# Mutations in a minibinder against an Erwinia tracheiphila type III secretion system protein

The target was a type III secretion system protein from Erwinia tracheiphila.

Target sequence: MNAWRDVGRFISTLERKQRLLQNNIHKTKRKIDHIGSIITQQYEEFAGINQEIKRLTPSGVVNRHDLYQGIRRQGALLTHQQVIIQKITQLKQDQRVQEKKMQQYRVEMNLLDKRHHKMSDYLQKAYRLYLKQRANRIENDIQEMAVYVNKDY

Starting binder sequence: SSKSESKSDDEIDIEELIKRFKRLIKRAKRILKELKQLKKLSDDTNNKKIAKLFIEDVKQRIKRIKKWKKQIKEQKKKKKKKKK

In silico complex, binder last:
């Protein structure tokens, strides 16, 4: 009787750990997806700068004033694009940290699932054996009663 | 004024423009290196494709800046011929 309670408590502990780990997996996945959406936004900003440069780039013969203006615009836009690249690089590094954490959670979840399965299987088999032994005990009691009844007869 | 290597205001301005074009090309080449590294870091196909497109865009920008630099160098040569 106490052994059955200890196994039940252990299964309940495993189930609680599985729920906590599932929540951590869910949170980490949301964080990875959020970082990915920010990266997409940064690439879109980079592309917008490229399109602006194409629109503003003069062709043909240019005077020096237009060349100085072109240099200033190209310099400012390159600085902005460099900042965007640095942001994307950092975001990629942050995302890799979360992906490693996710992999660690999934390995831990697999181990918990295996332990839960073993304990649940043990309980199921032990309960079936208990029912079989109880049924045999009832059958023996009935046969003993039948012997007494026939004796009096 | 110095007795040697005196330059007119126009020649100093042209040399400054050439220096600025050289600096701009160097900065664009650094961005190109950073984009290639970002492409290498990207695991998914969509981000690699986007980085490849941006690499091509920056390469074309470098070509355009080099063309402007060449045009101003040619203008410098023509002005020196006229003064002789």
């Amino acid at each position: 009787m106490n052994a059955w309670r200890d196994v039940g408590r252990f299964i309940s502990t495993l189930e609680r750990k599985q729920r906590l780990l599932q929540n951590n997996i869910h949170k980490t996945k949301r964080k990875i997806d959020h970082i990915g959406s920010i990266i997409t936004q940064q690439y879109e900003e980079f592309a917008g700068i490229n399109q602006e440069i194409k629109r503003l780039t003069p062709s043909g013969v240019v005077n020096r004033h237009d060349l100085y203006q072109g240099i200033r615009r190209q310099g400012a836009l390159l600085t902005h694009q460099q900042v965007i690249i640095q942001k994307i690089t950092q975001l990629k590094q942050d995302q890799r940290v979360q992906e490693k954490k996710m992999q660690q959670y999934r390995v831990e979840m697999n181990l918990l699932d295996k332990r839960h399965h073993k304990m649940s299987d043990y309980l199921q088999k032990a309960y079936r054996l208990y029912l079989k032994q109880r049924a045999n005990r009832i059958e023996n009691d009935i046969q003993e009663m039948a012997v007494y009844v026939n004796k009096d007869y | 004024s110095s007795k040697s290597e005196s330059k007119s205001d126009d020649e100093i301005d042209i040399e400054e423009l050439i220096k600025r074009f050289k600096r701009l090309i160097k900065r664009a080449k650094r961005i190109l290196k950073e984009l290639k590294q970002l492409k290498k870091l990207s695991d998914d196909t969509n981000n690699k494709k986007i980085a490849k497109l941006f690499i091509e865009d920056v390469k074309q920008r470098i070509k355009r800046i080099k063309k402007w630099k060449k045009q101003i160098k040619e203008q410098k040569k023509k002005k020196k011929k006229k003064k002789k």

All structures and effects on binding were computed, and are presumably reasonable estimates rather than measurements.

## L38F

Introduced into the starting binder, L38F was a large setback for predicted binding. Leu38, in the binder's first helix, had rested against target Tyr43, Ile88 and Lys92. The variant could not be placed reliably on the target, so no new contacts explained the loss.

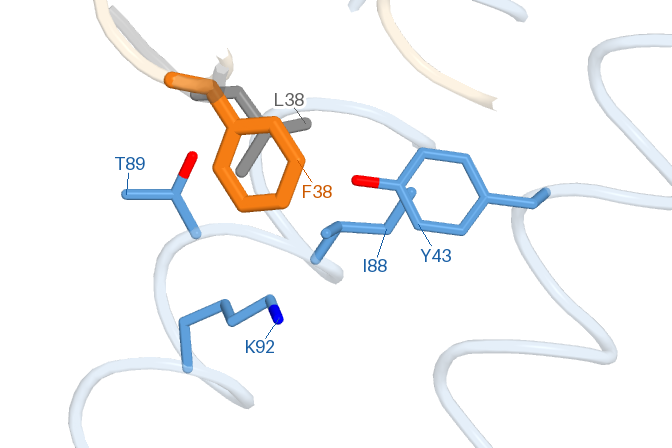
L38F overlaid on the earlier pose, with the old side chain gray, the new one orange and target Tyr43, Ile88, Thr89 and Lys92 blue. Dashes in these pictures mark polar contacts in a single prediction; the text goes by what most predictions agree on, which may be fewer bonds.

## L17Y/L35Y

When modeled, L17Y/L35Y appeared to impair binding severely. In the first helix, binder Leu17 had contacted target Arg64 and Tyr68, and binder Leu35 had met target Phe46 and Ile85. No dependable complex emerged. The bulkier, more polar tyrosines may have fitted poorly, but neither was tested alone.

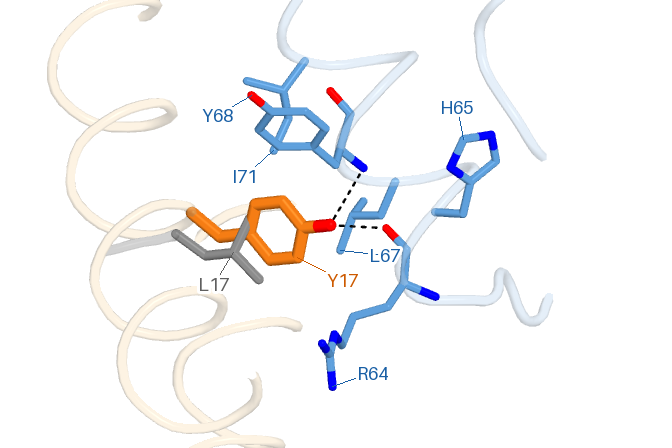
L17Y with target Arg64, His65, Leu67, Tyr68 and Ile71.

## D10A

Predicted engagement of the target by the D10A variant waned sharply. Binder Asp10, early in the first helix, had formed a salt bridge with target Arg64, which alanine cannot make. The variant's placement was uncertain, suggesting that this charge pair helped anchor the starting design, which remained the best so far.

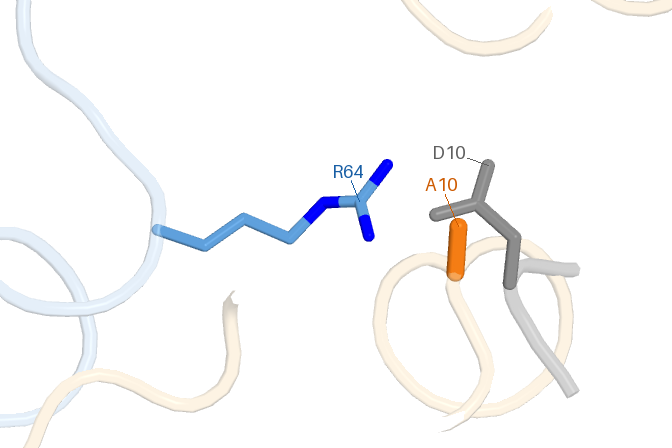
D10A overlaid on the earlier pose, beside target Arg64.

## R61N

Against the best design so far, R61N likely won on predicted binding. Binder Arg61, in the second helix, had hydrogen-bonded to target Asn50 and Gln81 and lain against Ile53, Gln74 and Leu78. Asparagine only grazed the last three. Elsewhere, binder Glu16 gained contact with target Tyr68, while binder Ala28 lost target Leu78. Removing a long, charged side chain from a partly nonpolar site may have outweighed the lost hydrogen bonds. R61N was carried forward.

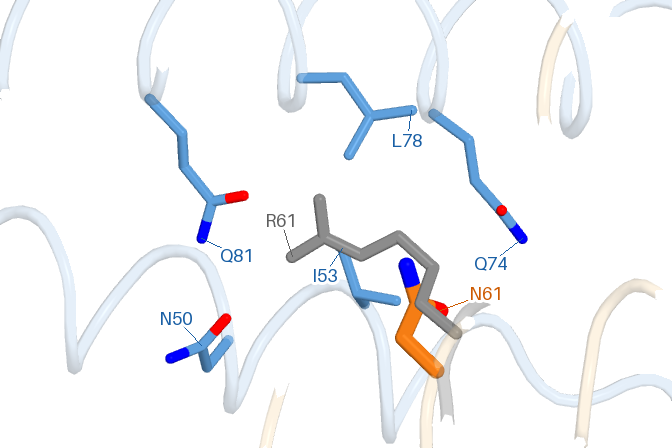
R61N with target Asn50, Ile53, Gln74, Leu78 and Gln81.

## R27Q/I72Y

With the best design so far as the baseline, R27Q/I72Y raised predicted affinity. In the first helix, binder Gln27 kept arginine's hydrogen bonds to target Thr79 and the Gly75 backbone, added one to Gln82 and contacted Leu78. In the second, binder Tyr72 settled against target Leu67, which isoleucine had scarcely reached, and binder Trp68 gained target Gly70 and Ile71. Better hydrogen bonding, fuller packing or both could have been responsible. Both mutations were kept.

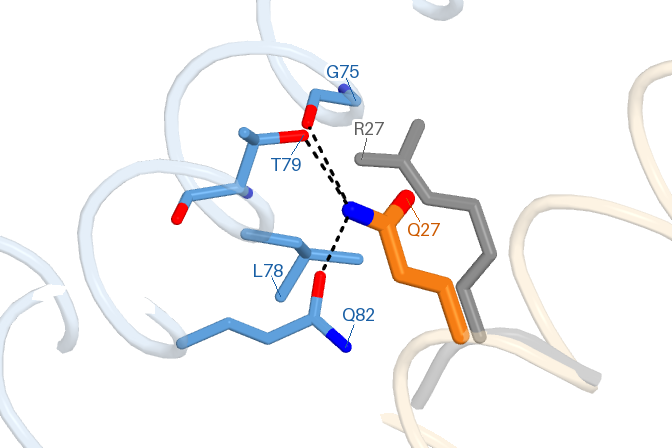
R27Q with target Gly75, Leu78, Thr79 and Gln82.

## L35R/I50S

L35R/I50S was predicted to give a much looser binder than the best design so far. Binder Arg35 lost leucine's contact with target Phe46 and only brushed Ile85. In the second helix, binder Ser50 met target Asn50 instead of Tyr43, which binder Phe54 also lost. Stripping nonpolar cover from this aromatic patch probably hurt, although the two effects were not separated. The pair was discarded.

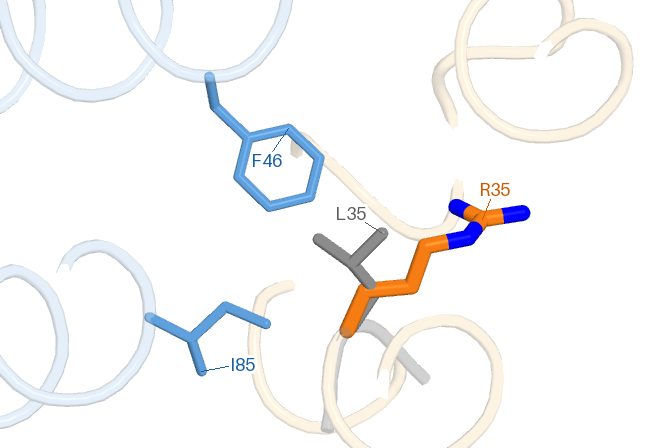
L35R with target Phe46 and Ile85.

## L38E

Introduced into the binder, L38E was a setback for predicted binding and was not kept. Binder Glu38 traded leucine's packing against target Ile88 and Lys92 for a hydrogen bond to Thr89 and a salt bridge with Lys92. These polar interactions may not have repaid the lost packing and the cost of partly removing a carboxylate from water.

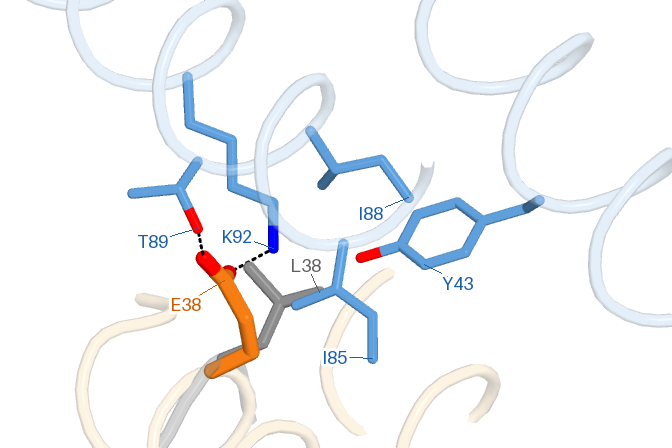
L38E with target Tyr43, Ile85, Ile88, Thr89 and Lys92.

## L38F/L41M

As modeled, L38F/L41M appeared to leave binding about the same, and it was not adopted. Binder Phe38 retained contact with target Ile88 and Lys92. At the end of the first helix, binder Met41 lost the backbone hydrogen bond to target Arg96, while gains elsewhere included a hydrogen bond from binder Asn47 to target Tyr43. Phenylalanine was thus tolerated here, unlike in the starting design, perhaps owing to the intervening mutations or to L41M.

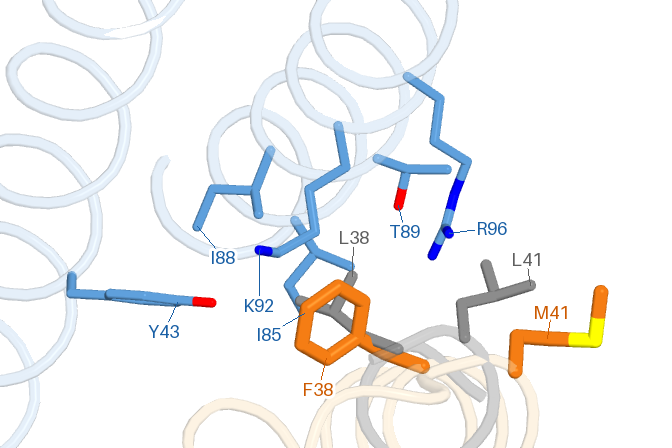
L38F/L41M with target Tyr43, Ile85, Ile88, Thr89, Lys92 and Arg96.

## R64Y

Computed engagement of the target by the R64Y variant waned, and it was set aside. Binder Arg64, in the second helix, had lain along target Lys54, whereas tyrosine contacted Thr57. Separating two positive charges brought no net benefit, possibly because binder Leu24 also lost contact with target Leu78.

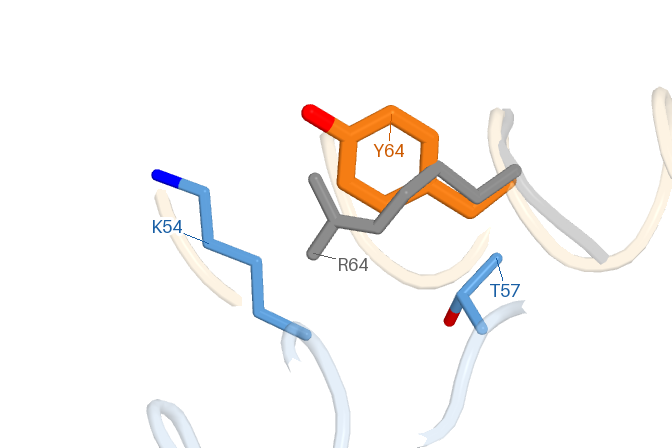
R64Y with target Lys54 and Thr57.

## D13N/Q27L

Against the best design so far, D13N/Q27L likely tied on predicted binding and was not retained. In the first helix, binder Asn13 gave up aspartate's salt bridge with target Arg64. Binder Leu27 still touched target Leu78 but lost the hydrogen bonds to Gly75, Thr79 and Gln82. New hydrogen bonds, from binder Glu34 to target Gln82 and binder Asp57 to target Asn50, may have compensated.

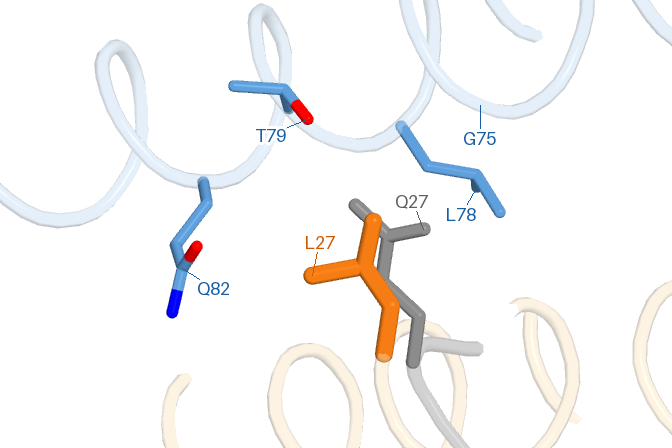
Q27L with target Gly75, Leu78, Thr79 and Gln82.

## L41E

L41E kept predicted affinity near that of the best design so far and was not carried forward. Binder Glu41 preserved the backbone hydrogen bond to target Arg96 and added a salt bridge to it. At the edge of the interface, competition from water may have left that charge pair worth little.

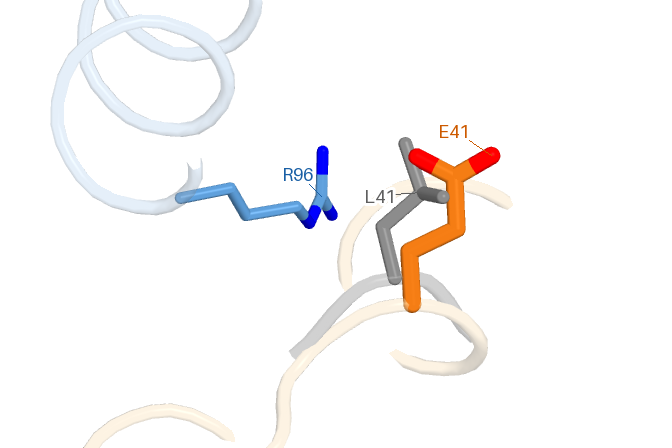
L41E with target Arg96.

## A28S/L38E/E74Q/Q75E

A28S/L38E/E74Q/Q75E was expected to make the binder far looser and was discarded. Binder Ser28, like alanine, only skimmed target Leu78, and binder position 74 stayed out of steady contact. Binder Glu38 lost target Ile88 but made polar links to Tyr43 and Lys92. In the second helix, binder Glu75 left target Val61 and paired with target Arg64, which lost its bridge to binder Asp13 and lay near the like-charged binder Lys79. L38E, unfavorable alone, probably contributed, and the rearranged charges may have deepened the loss.

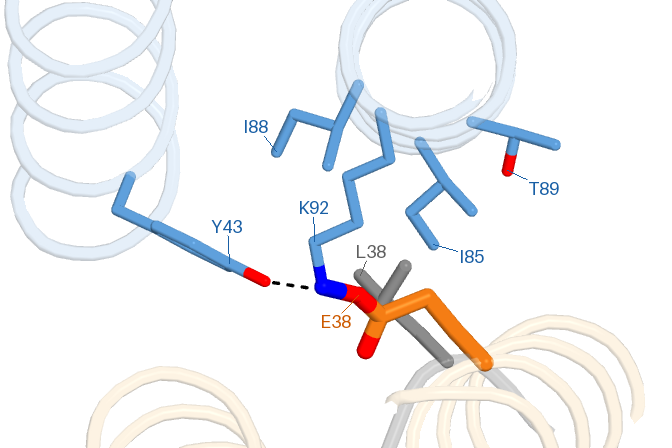
L38E in this variant, with target Tyr43, Ile85, Ile88, Thr89 and Lys92.

## R20I

Introduced into the first helix, R20I was a roughly neutral change for predicted binding and was not kept. Binder Ile20 contacted target Tyr68 and Ile71 just as arginine had, suggesting that the hydrocarbon portion mattered more than the charge. Elsewhere, the second helix gained hydrogen bonds while the first lost some packing and a salt bridge.

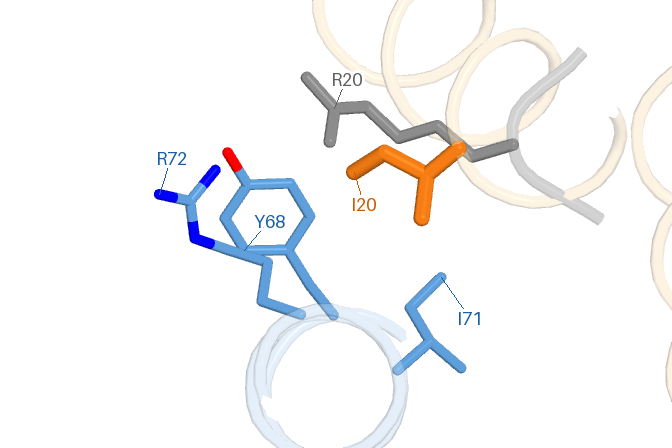
R20I with target Tyr68, Ile71 and Arg72.

## L17A/R20K/F21Y/N61T

When modeled, L17A/R20K/F21Y/N61T appeared to impair binding, and it was dropped. Binder Lys20 preserved arginine's packing, but binder Ala17 lost target Tyr68 and hardly reached Leu67. Binder Tyr21, also in the first helix, kept target Ile71 but lost Leu67, and binder Thr61 made less contact with target Ile53. Binder Trp68 also left target Leu67, so uncovering that leucine was a plausible cause, though no single mutation could be blamed.

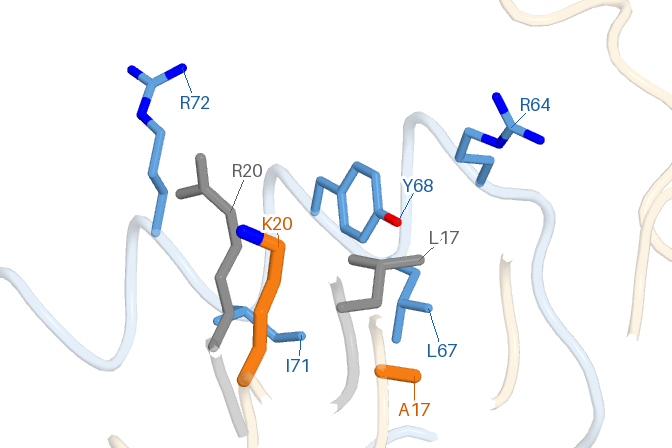
L17A/R20K with target Arg64, Leu67, Tyr68, Ile71 and Arg72.

## R30V/F54Y

Predicted engagement of the target by the R30V/F54Y variant persisted essentially unchanged. Binder position 30, in the first helix, remained at the fringe of target Gln82. In the second, binder Tyr54 covered target Tyr43, Phe46 and Ala47 as phenylalanine had, presumably because the ring was preserved. Neither mutation was adopted.

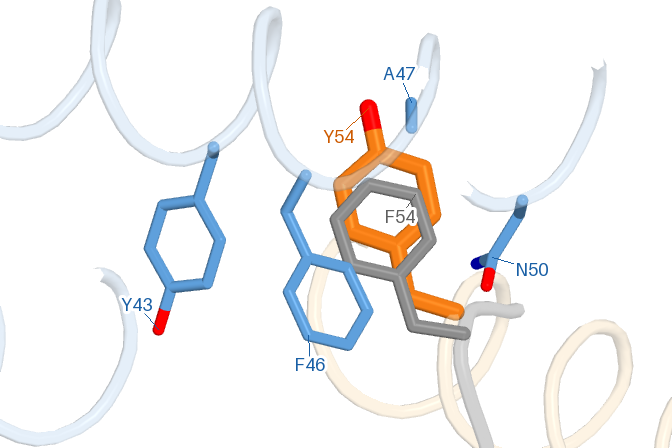
F54Y with target Tyr43, Phe46, Ala47 and Asn50.

## L17Q/F21I/F54V/R64W

Against the best design so far, L17Q/F21I/F54V/R64W likely tied on computed binding and was not retained. Binder Gln17 kept target Leu67 and exchanged Tyr68 for Ile71. The smaller binder Ile21 and Val54 held only target Ile71 and Phe46, respectively, and binder Trp64 moved from target Lys54 to Thr57. New contacts, including binder Ala51 against target Tyr43, may have offset the losses.

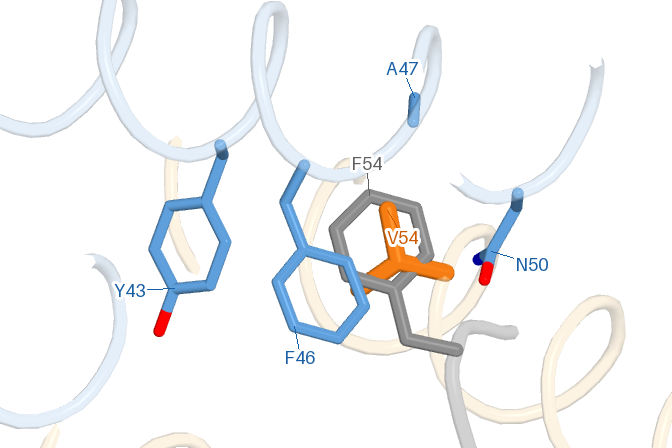
F54V with target Tyr43, Phe46, Ala47 and Asn50.

## L17I/R30Q/I31V/Q71D

With the best design so far as the baseline, L17I/R30Q/I31V/Q71D raised predicted affinity and was kept. Binder Ile17 maintained contact with target Leu67 and Tyr68. Midway along the first helix, binder Val31 retained target Phe46, Leu78 and Gln82 and added Gln81. Binder Gln30 remained marginal, and binder Asp71 made no lasting contact. Elsewhere, binder Ala28 reached target Leu78, binder Leu38 replaced Leu35 against target Ile85, and binder Asn61 hydrogen-bonded to the backbone of target Asn50. The helices may have seated more closely, but the gain could not be assigned to one mutation.

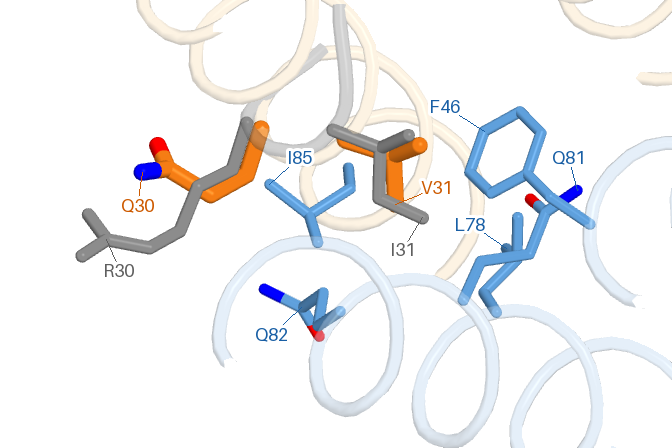
R30Q/I31V with target Phe46, Leu78, Gln81, Gln82 and Ile85.

## L17I/R27Q/R30Q/I31V/R61N/Q71D/I72Y

These accumulated mutations gave the best design overall, which had a confidently modeled interface and was predicted to bind far better than the starting design.

Final binder sequence: SSKSESKSDDEIDIEEIIKRFKRLIKQAKQVLKELKQLKKLSDDTNNKKIAKLFIEDVKQNIKRIKKWKKDYKEQKKKKKKKKK

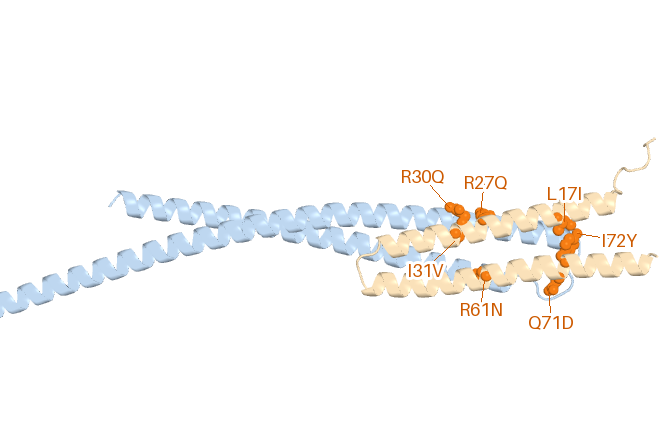
The final complex, with the target pale blue, the binder pale orange and side chains that differ from the start as orange spheres.

The predictions favored a largely nonpolar binder face spread over two helices. Binder Ile17, Phe21, Trp68 and Tyr72 enclosed target Leu67; aliphatic binder Leu24, Ala28 and Val31 covered target Leu78; and binder Leu35, Leu38, Ile50 and Phe54 covered the patch around target Tyr43, Phe46 and Ile88. Neutral amides suited binder positions 61 and 27, although only R61N was tested alone, and leucine at 27 was tolerated alongside D13N. Every retained design with a described salt bridge to target Arg64 supplied it from an aspartate early in the first helix, a pairing that seemed most important in the starting design. Binder positions 20, 30, 41 and 54 accepted alternatives.

The predictions disfavored glutamate at binder position 38, tyrosine at 64, and combinations that put tyrosine or arginine at 35 or uncovered target Leu67. Overall, they favored preserving nonpolar packing over adding salt bridges.